The starting design is a 123-residue nanobody modelled against a Vibrio protein that contains a transcription elongation factor GreA/GreB C-terminal domain. All structures and binding effects described here are computed, not measured.

Target sequence: MEDIYPYENFDIKRRANIGDRVKFFDEERNKSYQIILVSNKKSNPNDGLISIYSYLGSSIFRLSENDNFELYIFGEKRKYKIKNISHEKTINNKR

Starting nanobody: EVQLLESGGGEVQPGGSLRLSCAASGFSISFSMMSWYRQAPGKQREWVSTIGINGDTDYAESVKGRFTISRDNAKNTLYLQMSSLRAEDTAVYYCATEYFLGDPGGGPFGFYWGQGTLVTVKP

Predicted structure:
Amino acid sequence: MEDIYPYENFDIKRRANIGDRVKFFDEERNKSYQIILVSNKKSNPNDGLISIYSYLGSSIFRLSENDNFELYIFGEKRKYKIKNISHEKTINNKR
Amino acid sequence: EVQLLESGGGEVQPGGSLRLSCAASGFSISFSMMSWYRQAPGKQREWVSTIGINGDTDYAESVKGRFTISRDNAKNTLYLQMSSLRAEDTAVYYCATEYFLGDPGGGPFGFYWGQGTLVTVKP
């Protein structure tokens, strides 16, 4: 009798969505960033709550770990890499 | 220096209309998410509407169907067209913007508010 390994135990590669905490890295500046993607009603950049309608949020939306994205800041191209995407549990039911 | 200047507020009868304007300077609104908020006397500031960098719009449920957000990139100006106004719409209305600075000195984000414009809907 053959044992069946549940291939469904491996998560599908997560794509950044509302409610996710996203960590990304700027190699040139050696700087890490962390944000939580939110809806417009919950936007609060000073607390790291970034709307998917914003420049940064829309550039991260639907990317996966190890994806790269680029922004232009003051006419200069900046390259970033997604390091981690995780579900932010506290957003689902409350604060 | 980033500045936002709201105008167009005033007194209006119930059912009336107003158009608010927000003149922006020191940055281009075409690269920013722009929002309207309002604060009624004695209440917390609440989100009203957002226009995203891609031009998509979103509205609070209480104003959906009555308010329309838009922008004129050539004039660097955000608008809020308000119609079917009600007494509960009485508030100071603020425009706001945010954008990513990539600068650790002031934090990674710019977040700015105007001084507001008063809308009074007579009872």

Residues are numbered sequentially along each chain, not by an antibody scheme. The binder's Met33, Thr50, Ile53, Asp56 and Asp58 gather around target Tyr53, while its framework Trp47 rests on target Asn40 and Lys41. From CDR3, Phe100 and Phe109 reach a largely hydrophobic target surface that includes Tyr33, Ile35, Leu56 and Ile73. Each variant is compared with the baseline, the best design up to that point.

## Variant 1: positions 53 and 98

Variant p.Ile53Val/p.Glu98Asp yields a predicted gain in affinity. Binder Val53 keeps the backbone hydrogen bond to target Tyr53 and packs against Ser54 as well as Tyr55. The shorter binder Asp98 largely withdraws from target Ser54, and binder Phe109 loses target Ile50. Neither swap can be credited alone, and both enter the baseline.

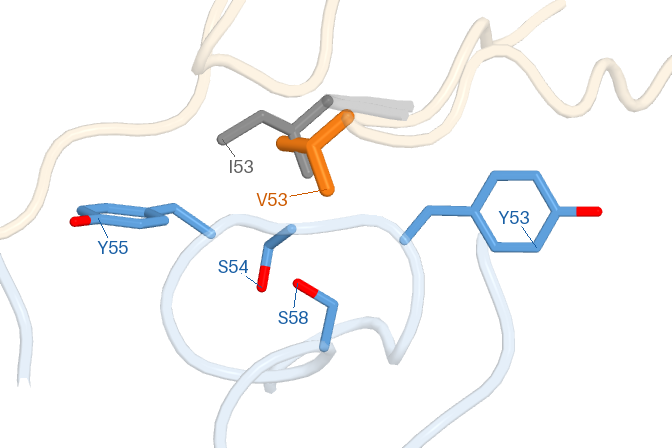
The p.Ile53Val swap, with the old side chain gray, the new one orange, and target Tyr53, Ser54, Tyr55 and Ser58 blue. The close-ups each come from a single predicted structure, whose polar contacts are dashed; the text follows the consensus of the predictions, so the two can differ.

## Variant 2: positions 99 and 110

Consider p.Tyr99Asp/p.Gly110Met, which is predicted to hurt binding. In the baseline, these CDR3 residues only graze the target, Tyr99 at Phe74 and Gly110 at Pro45 and Asn46. The variant has no reliable pose, so the cause is unresolved, and neither swap is kept.

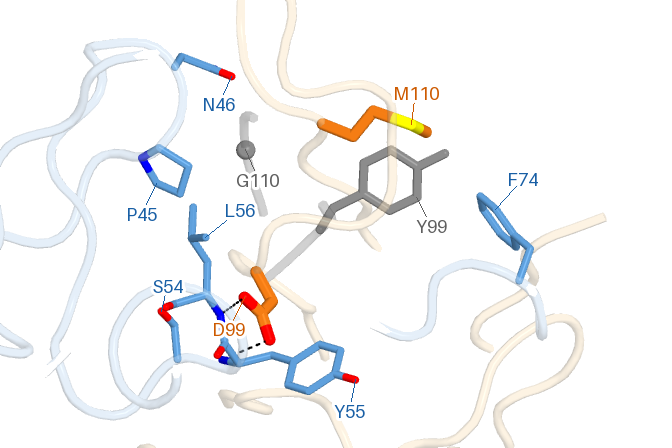
The p.Tyr99Asp/p.Gly110Met swaps among target residues including Pro45, Asn46 and Phe74.

## Variant 3: position 33

Scoring places p.Met33Phe far below the baseline in predicted affinity. In CDR1, Met33 lies against target Ser51, Tyr53 and Ser54. With phenylalanine the binder cannot be placed confidently, perhaps because a rigid ring does not fit where the flexible methionine does.

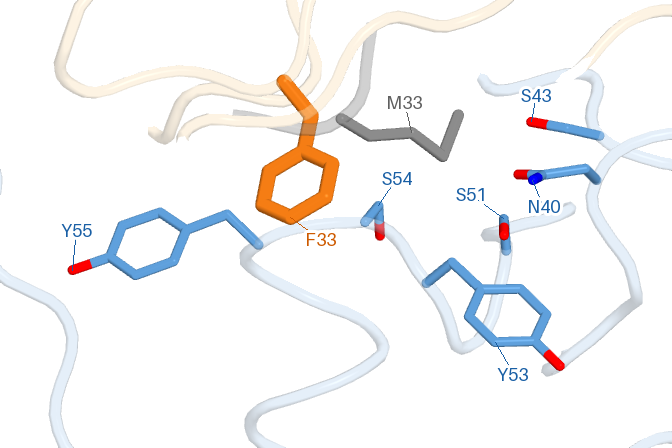
The p.Met33Phe swap beside target Ser51, Tyr53 and Ser54.

## Variant 4: position 101

Variant p.Leu101Trp brings a gain in computed affinity. This CDR3 position packs against target Phe74 both before and after the swap. The broad indole plausibly offers that aromatic ring more surface than leucine does, and Trp101 is carried forward.

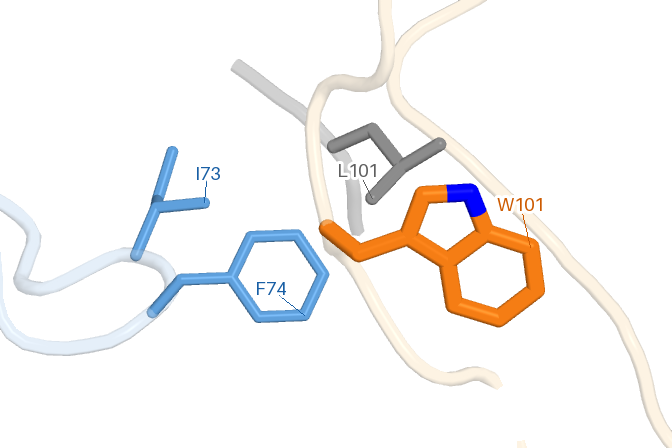
The p.Leu101Trp swap beside target Ile73 and Phe74.

## Variant 5: position 50

The swap p.Thr50His is expected to hurt binding severely. In CDR2, Thr50 sits against target Asn40 and Tyr53. No dependable pose emerges with histidine, whose ring may be too large for this space.

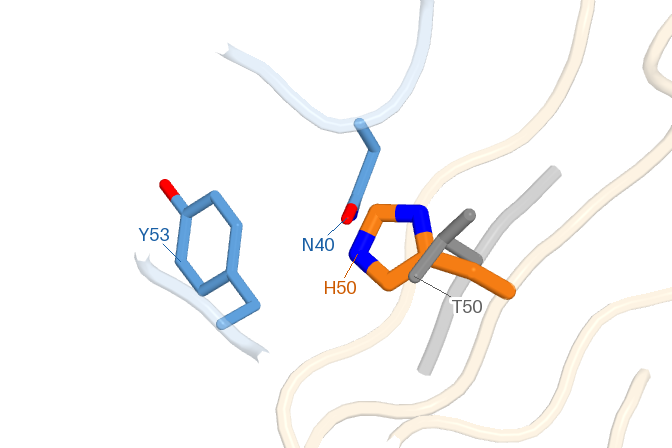
The p.Thr50His swap with target Asn40 and Tyr53.

## Variant 6: position 33

The prediction for p.Met33Val falls far below the baseline. The binder's placement becomes uncertain, but a short, branched valine probably cannot reproduce methionine's reach across target Ser51, Tyr53 and Ser54.

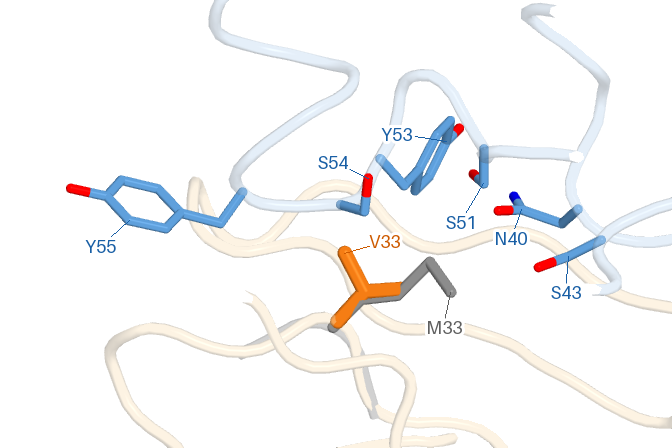
The p.Met33Val variant laid onto the earlier design's pose, near target Ser51, Tyr53 and Ser54.

## Variant 7: position 52

Variant p.Gly52Ile shows a large loss in predicted affinity. Binder Gly52 makes only light contact with target Tyr53, yet isoleucine leaves no trustworthy pose. The glycine may matter for the room it leaves beside the tyrosine.

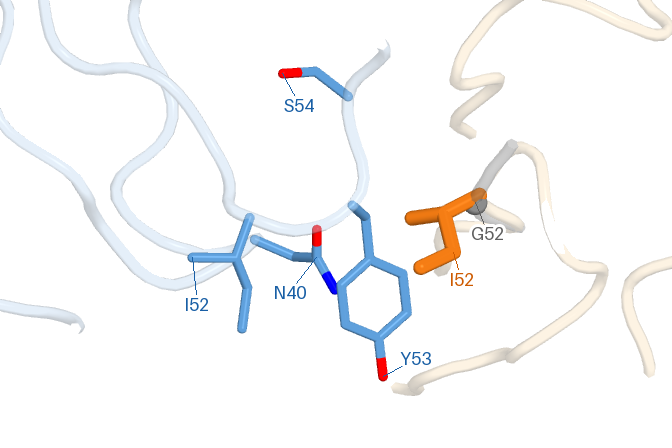
The p.Gly52Ile variant laid onto the earlier design's pose, near target Asn40, Ile52, Tyr53 and Ser54.

## Variant 8: position 52

Take next p.Gly52Ser, which is predicted to weaken binding greatly. Even this small side chain leaves the binder without a reliable placement by target Tyr53. The result suggests that CDR2 needs either the empty space or a backbone conformation that glycine readily allows.

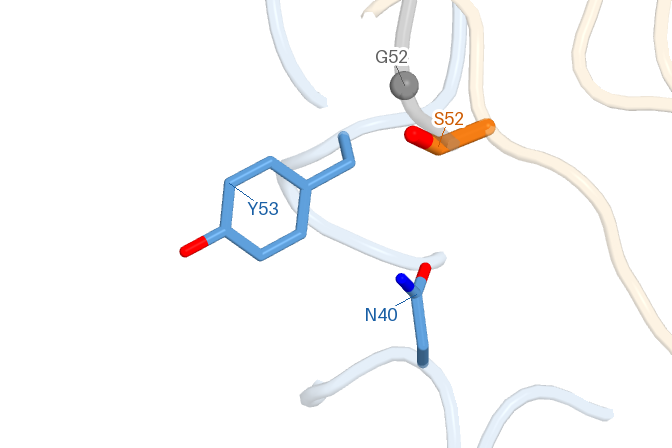
The p.Gly52Ser swap with target Asn40 and Tyr53.

## Variant 9: position 111

Scoring puts p.Phe111Arg above the baseline in predicted affinity. Binder Arg111 preserves the phenylalanine's packing against target Pro45 and adds hydrogen bonds to the backbone and side chain of target Ser43. Binder Asp98 also gains a hydrogen bond to that serine. Arginine appears to suit this target loop by combining a nonpolar stem with a hydrogen-bonding tip, and it joins the baseline.

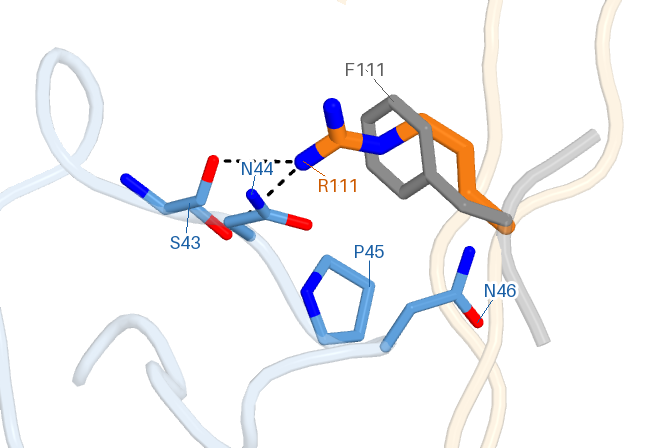
The p.Phe111Arg swap beside target Ser43, Asn44, Pro45 and Asn46.

## Variant 10: positions 50 and 108

Variant p.Thr50Ser/p.Pro108Ala incurs a loss in modelled affinity. Binder Ser50 retains target Asn40 but loses Tyr53, while binder Ala108 only brushes target Tyr33, against which the proline packs. A new contact between binder Pro104 and target Lys31 apparently does not compensate. Both swaps trim nonpolar surface from beside a tyrosine, and either could be responsible.

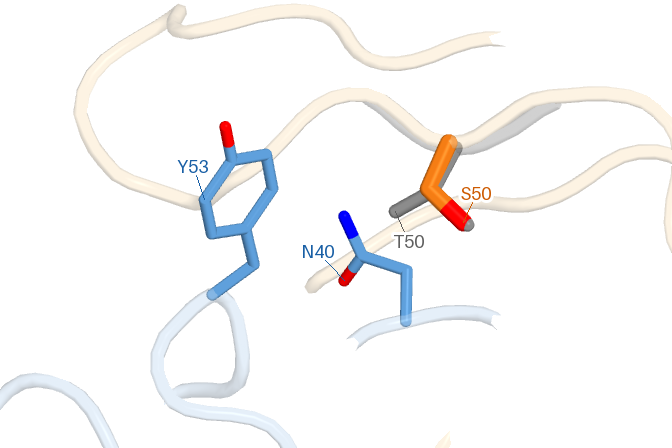
The p.Thr50Ser swap with target Asn40 and Tyr53.

## Variant 11: position 110

Consider p.Gly110Val, which is expected to impair binding. Binder Gly110 skims target Pro45 and Asn46, whereas valine makes no persistent contact. Binder Phe100 also loses its packing against target Phe24, Tyr33 and Tyr80, which suggests that the branched residue changes how CDR3 sits.

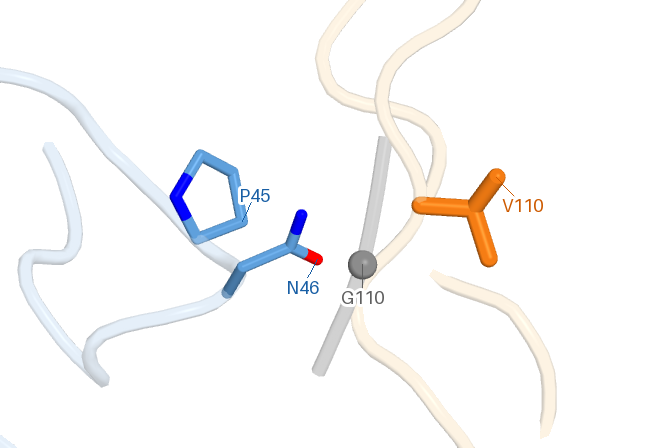
The p.Gly110Val swap near target Pro45 and Asn46.

## Variant 12: position 50

In computed affinity, p.Thr50Arg ranks far below the baseline. No convincing pose is found for it. A long, charged side chain is probably hard to accommodate where the compact threonine meets target Asn40 and Tyr53.

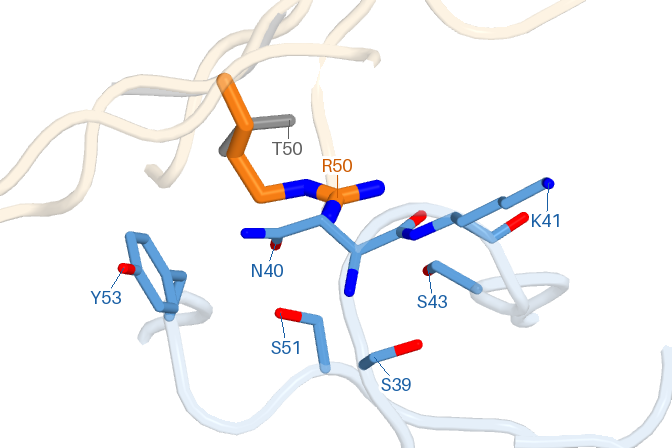
The p.Thr50Arg variant laid onto the earlier design's pose, among target residues including Asn40, Lys41 and Tyr53.

## Variant 13: position 102

Variant p.Gly102Tyr leaves predicted affinity about unchanged. The backbone hydrogen bond from binder Gly102 to target Tyr33 disappears, and the new tyrosine scarcely reaches target Phe74. Binder Trp101 gains packing against target Ile73, which may offset the loss. The baseline keeps glycine.

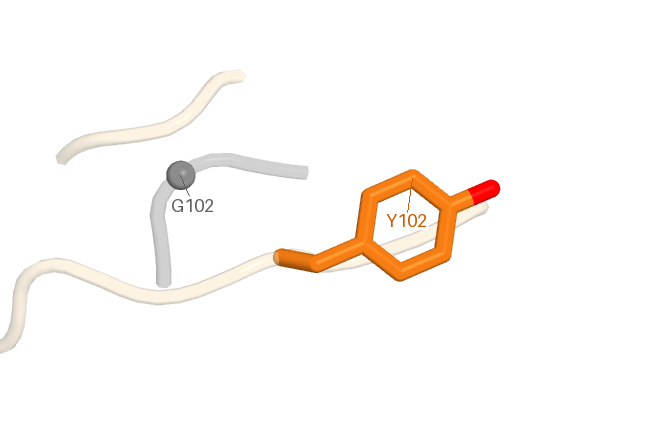
The p.Gly102Tyr swap, with the old binder laid onto the new pose and no target residue close enough to draw.

## Variant 14: positions 53 and 108

The pair p.Val53Trp/p.Pro108Tyr is predicted to hurt binding substantially. Binder Trp53 keeps valine's contacts and adds packing and a hydrogen bond with target Ser58. However, binder Tyr108 loses the proline's hold on target Tyr33, and binder Phe100 loses target Phe24. Disturbance of CDR3 may outweigh the added contacts, although neither swap is tested alone.

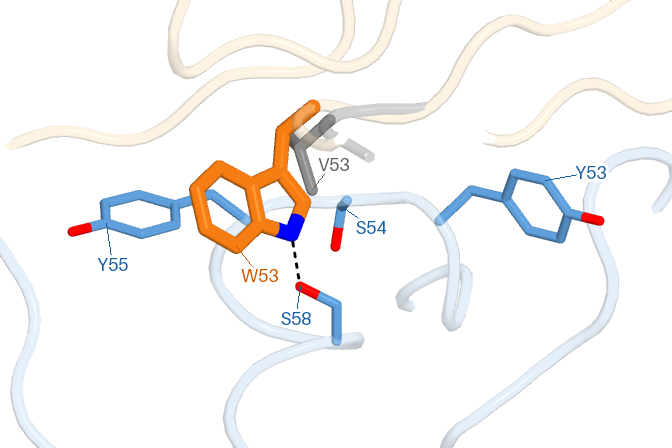
The p.Val53Trp swap beside target Tyr53, Ser54, Tyr55 and Ser58.

## Variant 15: position 33

Scoring leaves p.Met33Glu far below the baseline in expected affinity. Glutamate approaches methionine in length, yet gives no dependable pose. Burying a charge against target Ser51, Tyr53 and Ser54 is likely to be costly.

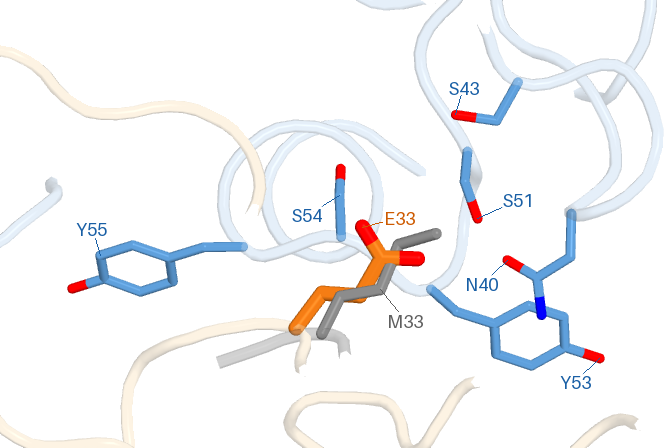
The p.Met33Glu swap near target Ser51, Tyr53 and Ser54.

## Variant 16: positions 33 and 54

Variant p.Met33Leu/p.Asn54Asp produces a large predicted loss in affinity. Leucine puts a branched chain where binder Met33 meets target Tyr53, and aspartate adds charge where binder Asn54 grazes target Ser58. The complex cannot be modelled confidently. This agrees with the other Met33 swaps, but the aspartate may also contribute.

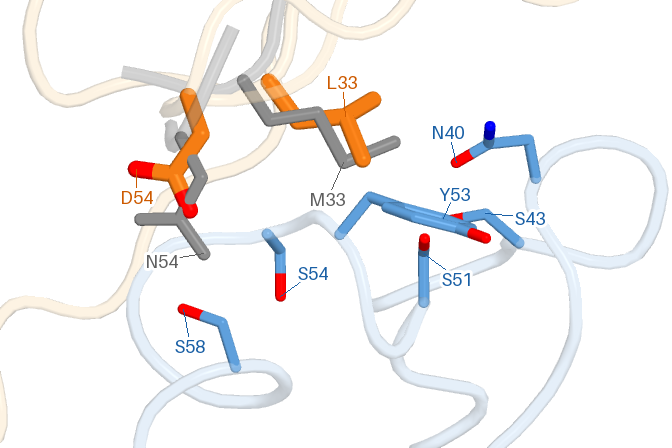
The p.Met33Leu/p.Asn54Asp swaps near target Ser51, Tyr53, Ser54 and Ser58.

## Variant 17: position 56

Consider p.Asp56Phe, which sharply weakens modelled binding. Like the aspartate, binder Phe56 packs against target Tyr53, but binder Thr50 and Asp58 lose their contact with that tyrosine, and binder Trp47 loses target Asn40. The bulkier ring seems to keep its own contact at its neighbours' expense.

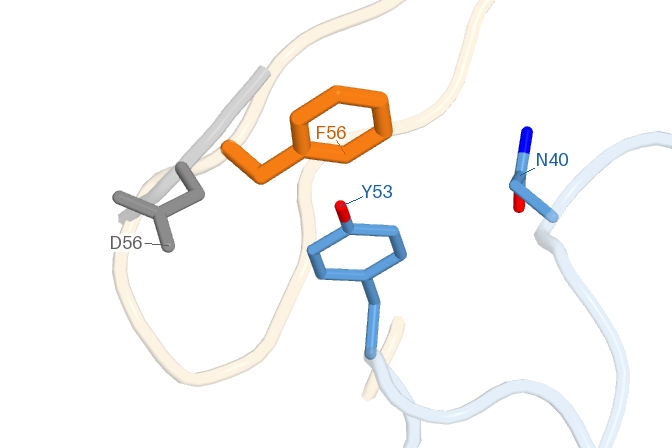
The p.Asp56Phe swap with target Asn40 and Tyr53.

## The resulting design

The best design carries p.Ile53Val/p.Glu98Asp/p.Leu101Trp/p.Phe111Arg. It ranks far above the start in predicted binding, and its interface is modelled with moderate confidence.

Final nanobody: EVQLLESGGGEVQPGGSLRLSCAASGFSISFSMMSWYRQAPGKQREWVSTIGVNGDTDYAESVKGRFTISRDNAKNTLYLQMSSLRAEDTAVYYCATDYFWGDPGGGPFGRYWGQGTLVTVKP

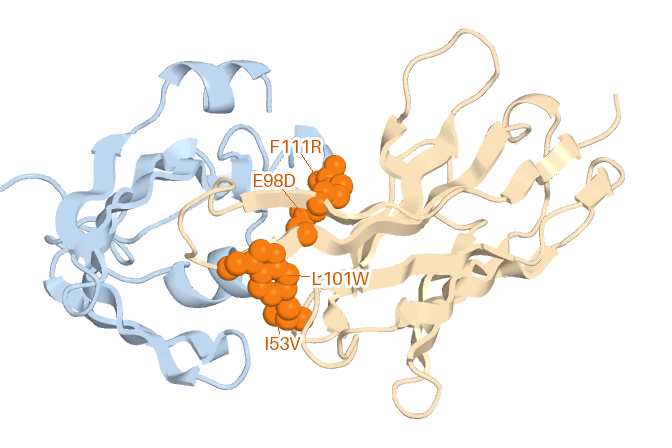
The whole final complex, with the target pale blue, the binder pale orange, and side chains that differ from the start as orange spheres.

Around target Tyr53, the predictions favor a close fit built from the binder's flexible Met33, compact Thr50, Gly52 and small, polar Asp56. Binder Val53, favored jointly with Asp98, supplies a backbone hydrogen bond there, while binder Trp47 and Asp58 engage target Asn40.

In CDR3, Phe100 and Phe109 cover the target's hydrophobic surface, though neither is varied here. The predictions favor a large aromatic at binder position 101, against target Phe74, and an arginine at 111 that can hydrogen-bond to target Ser43 while resting on Pro45.

The predictions argue against replacing binder Met33 or Gly52 and against adding bulk at binder positions 50, 56 or 110. With less certainty, since it changes only in paired swaps, they also favor keeping binder Pro108 against target Tyr33.